# A helical binder against UreD

How do you fit rigid helices to a surface made largely of loops, where oily side chains lie among exposed backbone groups and scattered charges? That is the problem posed by this site on urease accessory protein UreD from Cyanobacteriota. All structures and binding effects here are model predictions, and experiments might show otherwise.

Target: MAECQLTTLEGCELVIGRYPRFLYNARGGSAAGEAQRADRGDISLSFASETTAIPALSGRTARFLGLPLPPGLSVEIHPIRLNGTLQPATGQLELQFCAQFRFQVGFGPGLRYCAPDLLVNALLTTETICSQRHDRQGVRLEGTNTGVLVGAAVIEPTGEAWLDRFLGLPDEALAVLECQLSLAGGLDA

Starting binder: GSNIRRRIRFLFQKLFAKAEKKYDEIVEDKIKNGEDDEEFEKKIKELMDEIVEELEEILEELKEEL

In silico complex, binder last:
Amino acid sequence: MAECQLTTLEGCELVIGRYPRFLYNARGGSAAGEAQRADRGDISLSFASETTAIPALSGRTARFLGLPLPPGLSVEIHPIRLNGTLQPATGQLELQFCAQFRFQVGFGPGLRYCAPDLLVNALLTTETICSQRHDRQGVRLEGTNTGVLVGAAVIEPTGEAWLDRFLGLPDEALAVLECQLSLAGGLDA
Amino acid sequence: GSNIRRRIRFLFQKLFAKAEKKYDEIVEDKIKNGEDDEEFEKKIKELMDEIVEELEEILEELKEEL
Repeated sequence: MAECQLTTLEGCELVIGRYPRFLYNARGGSAAGEAQRADRGDISLSFASETTAIPALSGRTARFLGLPLPPGLSVEIHPIRLNGTLQPATGQLELQFCAQFRFQVGFGPGLRYCAPDLLVNALLTTETICSQRHDRQGVRLEGTNTGVLVGAAVIEPTGEAWLDRFLGLPDEALAVLECQLSLAGGLDA
Repeated sequence: GSNIRRRIRFLFQKLFAKAEKKYDEIVEDKIKNGEDDEEFEKKIKELMDEIVEELEEILEELKEEL
């Protein structure tokens, strides 16, 4: 087994809804994990959730209806799973991403209200997705192992009325992640 | 145009300044009166319901002007 690292670059977006009601740029995220050979020459990738760093959502990183996220709102992202398969011969990459998004209400250092977690479960691929709202194409890993992952998933309602209305849930989300994958020690066929 | 965007930003800022004031009052009541977490959470949910309703009214005005 070899160490691997995934980082997100400048070309990232996460969008909920048709007219980006909620837009988040995930640039500067990182995950560390392990890579090992799998059947048929593929490389199995497993990133540890405890080492996965996803930038917090705030007015600097997220937009709601084109405006900065209001100062009393913030979102913590708690990764659950990031794993999948790289085909080294083609640069094709697929990753299952699962995380809980915890919306918080609070102003200043005092008590904060934590809404029920919003579950995001998406298959990210360098290939093409075609969903109800989105027709997007990724980019296979080339050169310095840089590419673009795309994915769409239906985001289920949390059951908390204000939050579901705020986000327009249920609705489809689109993720676009420009990323770089590095493999320590190199894995050959 | 730009006048519409500035107006929307102003209304958002005004709405969330009101939200902050009401939020601070809810926190103060919890601490001073020893309210349990359930009562605190209920008040915050009600506050956020009100805020989202007002937000949607702002957005309807935006759609009419676009």

The binder has two helices. Helix 1 runs along the target's F64–P70 loop toward F107 and L111, while helix 2 crosses Y113 and the target helix bearing W162, R165 and F166. Swaps always name binder residues, and each trial builds on the running best.

## Around F107 and the W162 helix

Trial 1 makes E20L and K30Y, where the old residues touch the target's F107 and L111, respectively. The pair leaves a weaker predicted binder. No reliable pose emerges, so neither swap can be singled out.

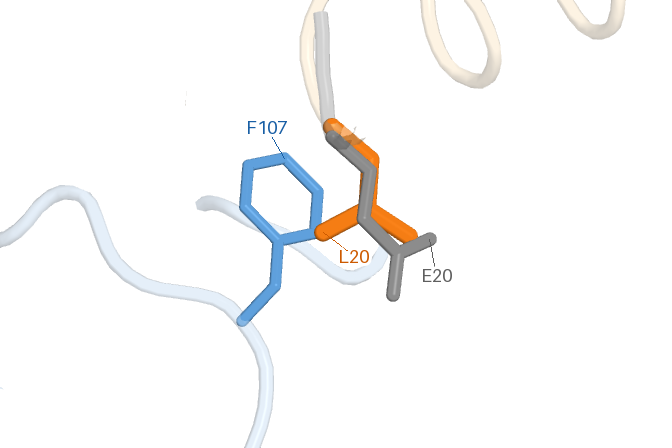
E20L, overlaid on the earlier pose beside F107, with the old side chain gray, the new one orange and target residues blue. These views use one predicted model apiece and draw its polar contacts as dashes; the text goes by what most predictions agree on, which may be fewer bonds.

Trial 2 tries E20F, again at F107, with D49M, where aspartate hydrogen-bonds to the target's W162 backbone. Predicted binding goes up sharply, making this the running best. F20 lies against the target's P71 and F107, and M49 spans A161, W162 and R165. Both swaps replace a carboxylate, which is costly to bury, with nonpolar surface, probably explaining their joint gain.

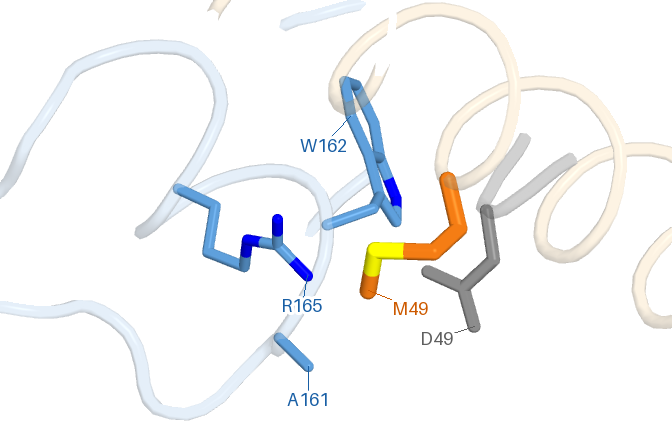
D49M with target residues A161, W162 and R165.

Trial 3 pairs V52Q, at a valine resting on the target's R165 and F166, with E56D, at a glutamate salt-bridged to R165. The variant is predicted to engage far less strongly than the running best, and has no dependable pose. A polar amide may suit F166 poorly, or the shorter acid may miss R165.

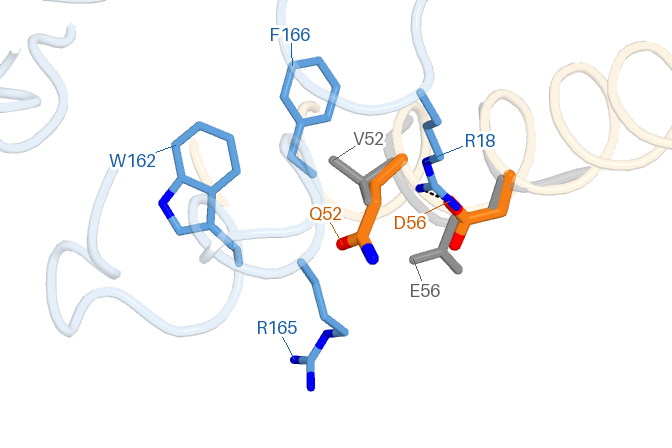
V52Q and E56D near target residues R18, W162, R165 and F166.

Trial 4 combines F20M, Y23F, K30M and V52T. F20 and V52 sit as described, Y23 covers the target's G106 and F107 and bonds to the F107 and L111 backbone, and K30 bonds to the G110 backbone. The set leaves a weaker predicted binder. M20 trades F107 for P70, F23 and M30 make only nonpolar contacts, and T52 keeps valine's partners. Any of these losses could contribute.

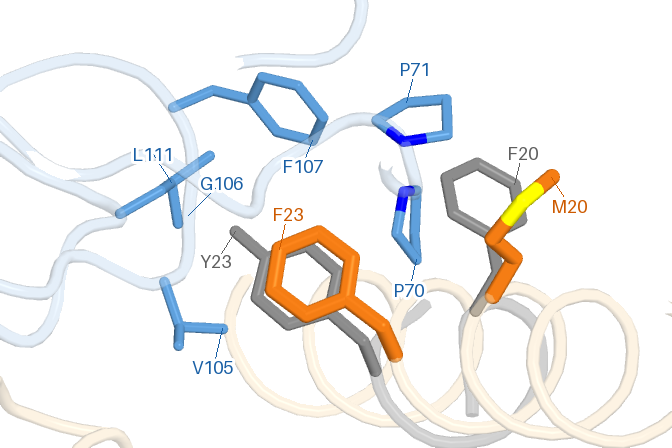
Y23F and F20M among target residues P70, P71, V105, G106, F107 and L111.

## Y113, E160 and the flanking contacts

Trial 5 is K45Q alone. The lysine lies along the target's Y113, E160 and W162 and forms a salt bridge with E160. Predicted binding drops steeply. Glutamine hydrogen-bonds to Y113 and E160 but loses the packing and the charge, which those bonds apparently cannot replace.

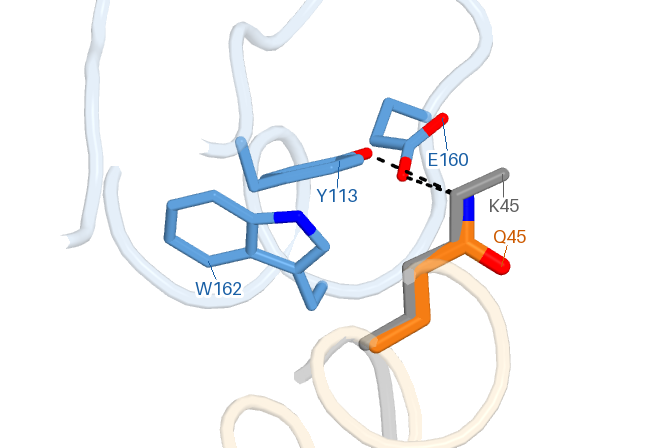
K45Q with target residues Y113, E160 and W162.

Trial 6 puts K45R at the same spot. This variant is predicted to engage more strongly and becomes the running best. Arginine packs against all three partners, though without the E160 salt bridge. Elsewhere, the binder's E53 pairs with the target's R165 and helix 1 sheds some contacts. Taken with glutamine, this suggests that a long cationic side chain matters more than that particular bridge.

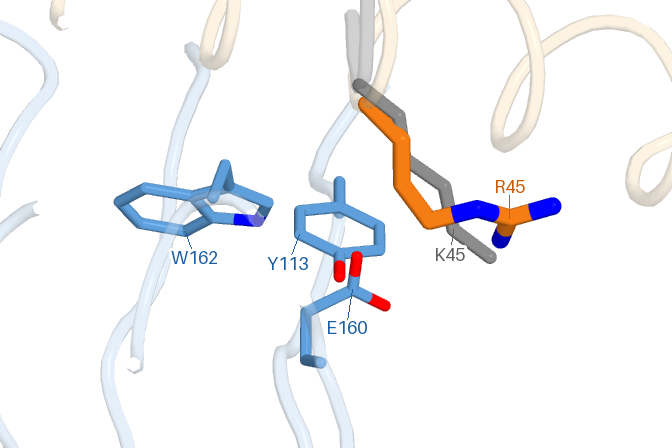
K45R with target residues Y113, E160 and W162.

Trial 7 makes R5M, F40L and L55I. R5 grazes the target's G66, F40 rests on L111, and L55 on F166. These leave a much weaker predicted binder with no trustworthy pose. Losing the ring at 40 or adding a beta branch at 55 could disturb the packing.

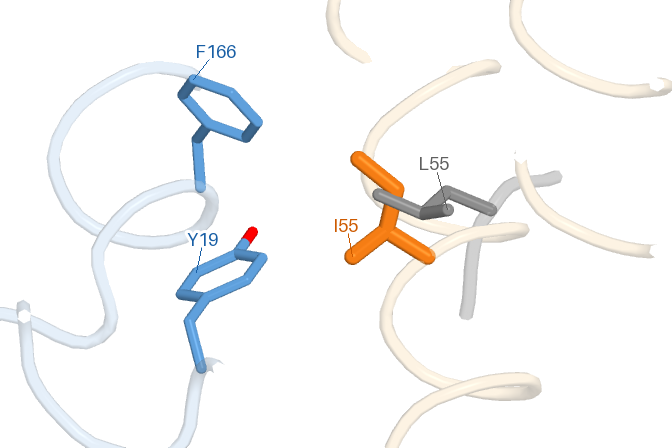
L55I near target residues Y19 and F166.

## Along the F64–P71 loop

Trial 8 is F16Y, adding a hydroxyl to a ring that sits on the target's P70. Computed binding falls a long way. Tyrosine bonds to the P68 backbone and touches L69, P70 and P71, while the binder's R9 loses L67 and its F12 loses F64. The hydroxyl may shift how the helix sits in this design.

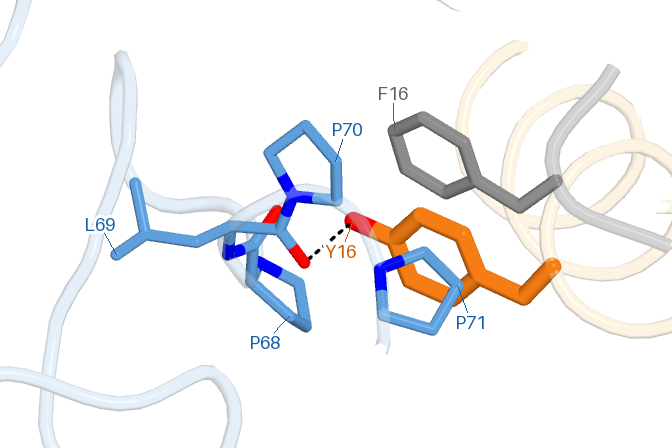
F16Y against target residues P68, L69, P70 and P71.

Trial 9 combines F12L, Q13R and Y23L. F12 contacts the target's F64, L65 and L67, Q13 has no stable partner, and Y23 retains its packing and backbone bonds around F107. The variant is predicted to engage more strongly and is carried forward. L12 keeps the same partners, R13 reaches L67, and L23 covers V105, G106 and F107. The binder's F16 also gains L67, while F20 and V27 gain F107. Smaller side chains may let the helix settle better, and the bonds from Y23 appear dispensable here.

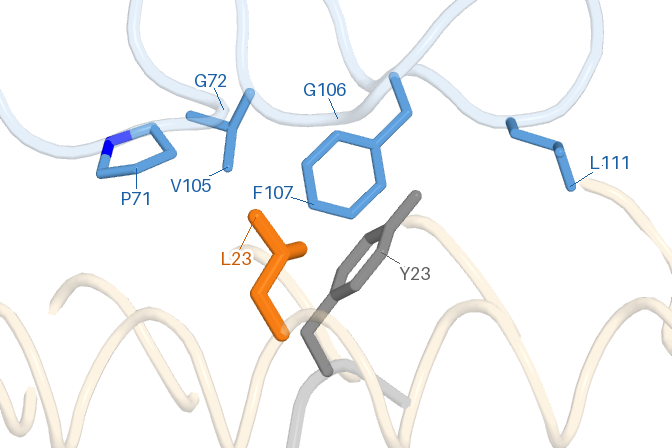
Y23L among target residues P71, G72, V105, G106, F107 and L111.

Trial 10 revisits F16Y, with L59V and K63L. F16 now touches the target's L67 and P70, L59 touches Y19 and F64, and K63 sits near the like-charged R18. The set leaves an about equally good predicted binder, so the running best stays. Y16 keeps phenylalanine's contacts without bonding to P68, suggesting that tyrosine's cost depends on its surroundings. V59 loses F64, and L63 packs against R18.

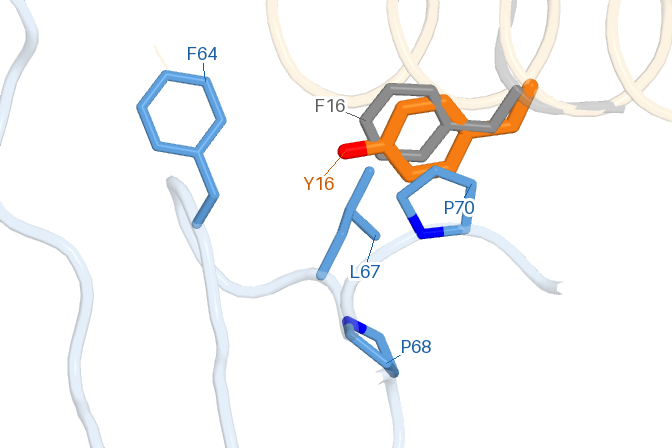
F16Y with target residues F64, L67, P68 and P70.

## From R165 across to L111

Trial 11 joins L59V and K63L to V52T, at the valine on the target's R165 and F166. Predicted binding stays about where it is, and the swaps are set aside. Threonine, shaped like valine, keeps both partners. Positions 59 and 63 behave as before, and the binder's E60 gains a salt bridge to R18 without net benefit.

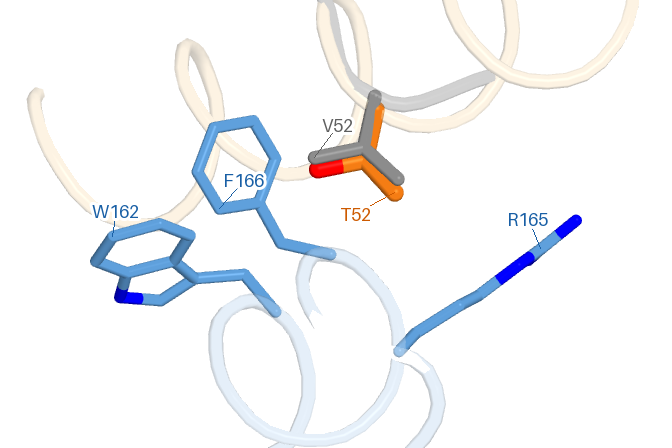
V52T near target residues W162, R165 and F166.

Trial 12 makes R9P, F40Y and L62I. R9 bonds to the target's L65 backbone and touches L67, F40 lies on L111 and R112, and L62 brushes P20. The variant is predicted to engage far less strongly. P9 loses the bond, I62 only skims L65, and Y40 bonds to the L111 backbone but gives up R112. The binder's V27 and K30 also lose contacts. Proline within a helix is a natural suspect, though not a proven one.

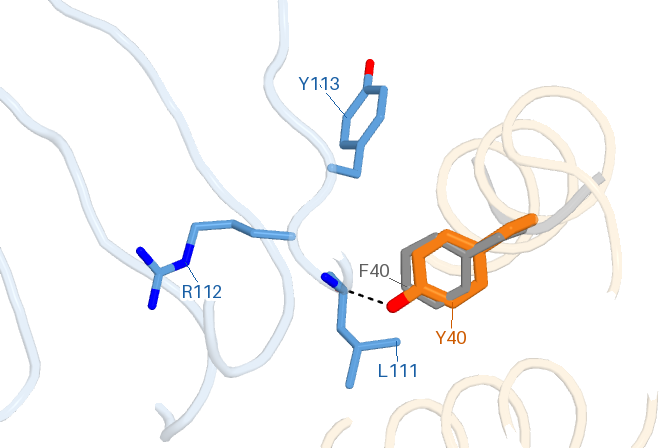
F40Y with target residues L111, R112 and Y113.

Trial 13 pairs D37S, at a residue just brushing the target's G110, with E53Y, at a glutamate salt-bridged to R165. They leave predicted binding much the same and are not kept. S37 has no lasting contact and Y53 still lies against R165, so that salt bridge seems replaceable.

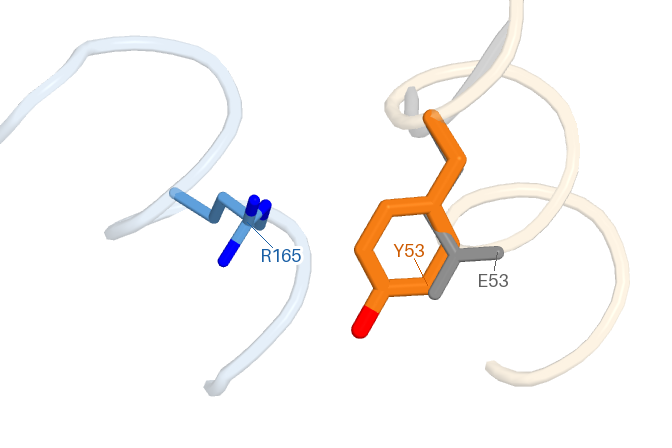
E53Y beside the target's R165.

## V105 and the rim of the site

Trial 14 combines F16W, L23I, F40M and V52L. The old residues cover, in turn, the target's L67 and P70, V105 through F107, L111 and R112, and R165 and F166. Predicted binding goes down heavily. W16 adds F64 and a bond to the P68 backbone, I23 loses G106, and M40 and L52 keep their partners. Three helix 2 residues, R45, M49 and E53, each lose a contact, so added bulk may be displacing the binder.

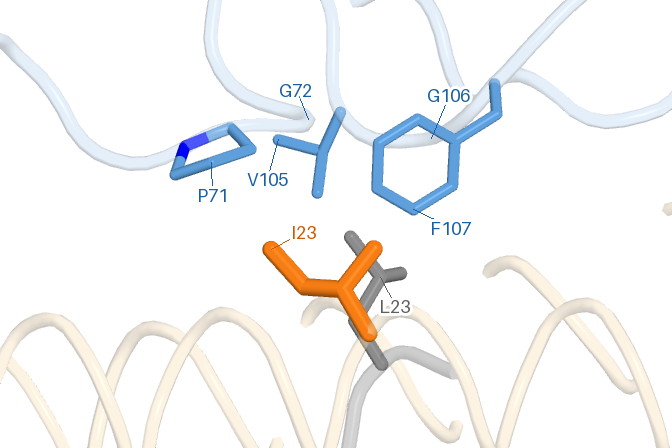
L23I among target residues P71, G72, V105, G106 and F107.

Trial 15 makes R9M, F40L, M48Y and E56S. R9 bonds to the target's L65 backbone, F40 covers L111 and R112, M48 lies on V105 and W162, and E56 pairs with R165. The variant is predicted to engage far less strongly, with no credible pose. Tyrosine may crowd the space at 48, but all four swaps remain suspects.

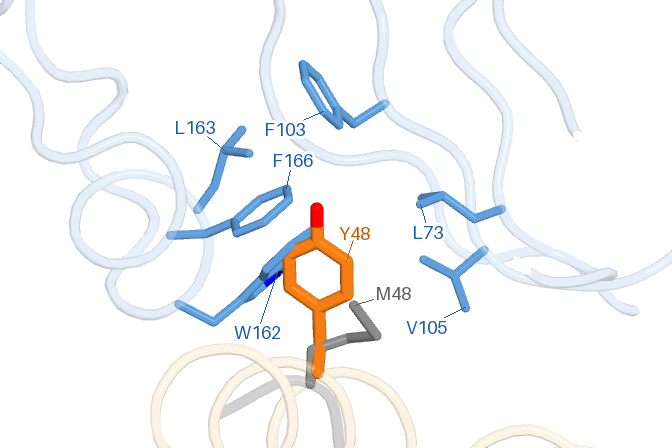
M48Y, overlaid on the earlier pose among target residues L73, F103, V105, W162, L163 and F166.

Trial 16 is R13F, where arginine leans on the target's L67. It leaves an about equally good predicted binder, and arginine stays. The ring scarcely reaches L67, which suggests a peripheral position.

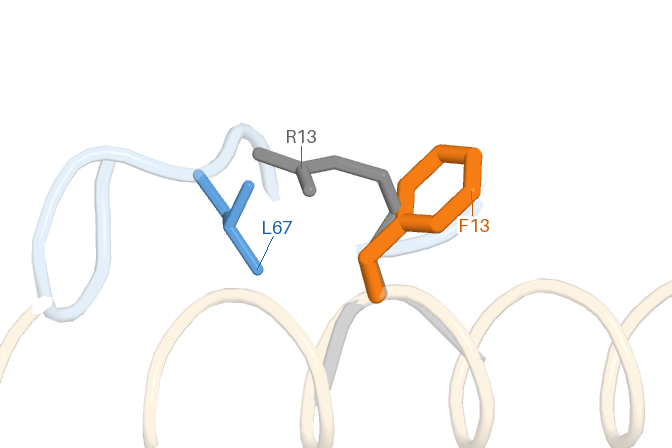
R13F beside the target's L67.

Trial 17 combines R9Q, V27A, E56H and E64R. R9 contacts the target's L65 backbone and L67, V27 touches F107 and L111, E56 pairs with R165, and E64 has no regular partner. Predicted binding goes up, and these swaps are kept. Q9 preserves the backbone bond, A27 keeps both partners, and R64 remains unengaged. H56 exchanges the salt bridge for a hydrogen bond to the target's Y19 while still touching R165. That bond may help, but no variant isolates it.

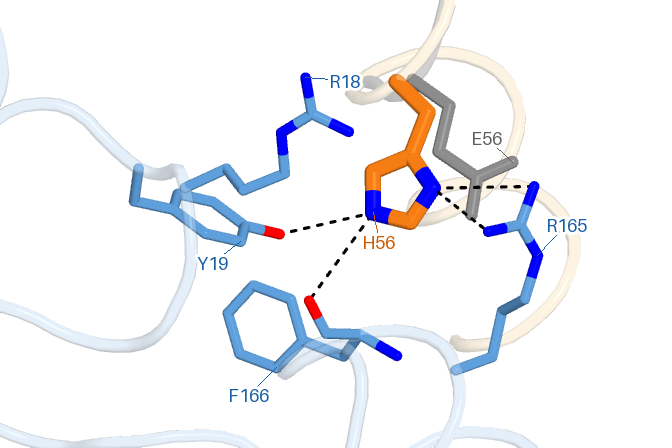
E56H with target residues R18, Y19, R165 and F166.

## What UreD asks of a binder

The best design overall comes from trial 17 and is predicted to bind far better than the start, with a confidently modelled interface. It carries R9Q, F12L, Q13R, E20F, Y23L, V27A, K45R, D49M, E56H and E64R.

Final binder: GSNIRRRIQFLLRKLFAKAFKKLDEIAEDKIKNGEDDEEFEKKIRELMMEIVEELHEILEELKREL

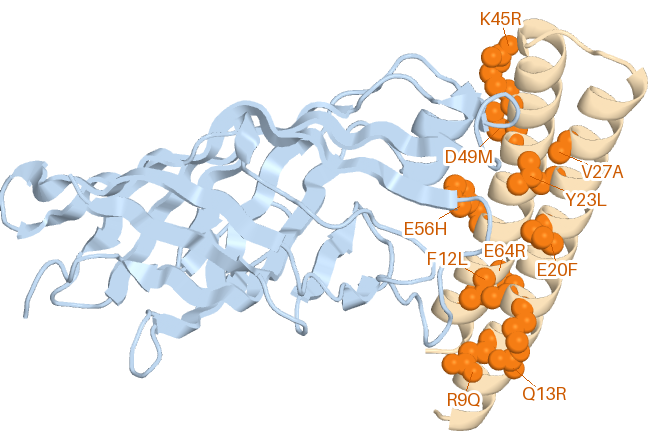
The whole final complex, with the target pale blue, the binder pale orange and side chains that differ from the start as orange spheres.

The predictions favor a mostly nonpolar face of well-matched side chains. On helix 1, that means leucines at 12 and 23 and phenylalanines at 16 and 20, covering the target's F64–P71 loop and V105–F107. Polar residues at 9 and 30 can reach exposed backbone.

On helix 2, they favor methionines at 48 and 49 against the target's W162, a valine-sized residue at 52 on F166, and arginine at 45 across Y113, E160 and W162. Phenylalanine is the safest choice at 40, where every replacement accompanies a large predicted loss, though always alongside other swaps. Binder positions 13, 37, 53, 59 and 63 appear more forgiving.

The predictions argue against glutamine at 45 and, less directly, against acids at 20 and 49, extra bulk at 16, 48 or 52, and proline within helix 1. In these models, a new hydrogen bond or salt bridge is no guarantee of a gain, and preserving the surrounding packing seems to matter more.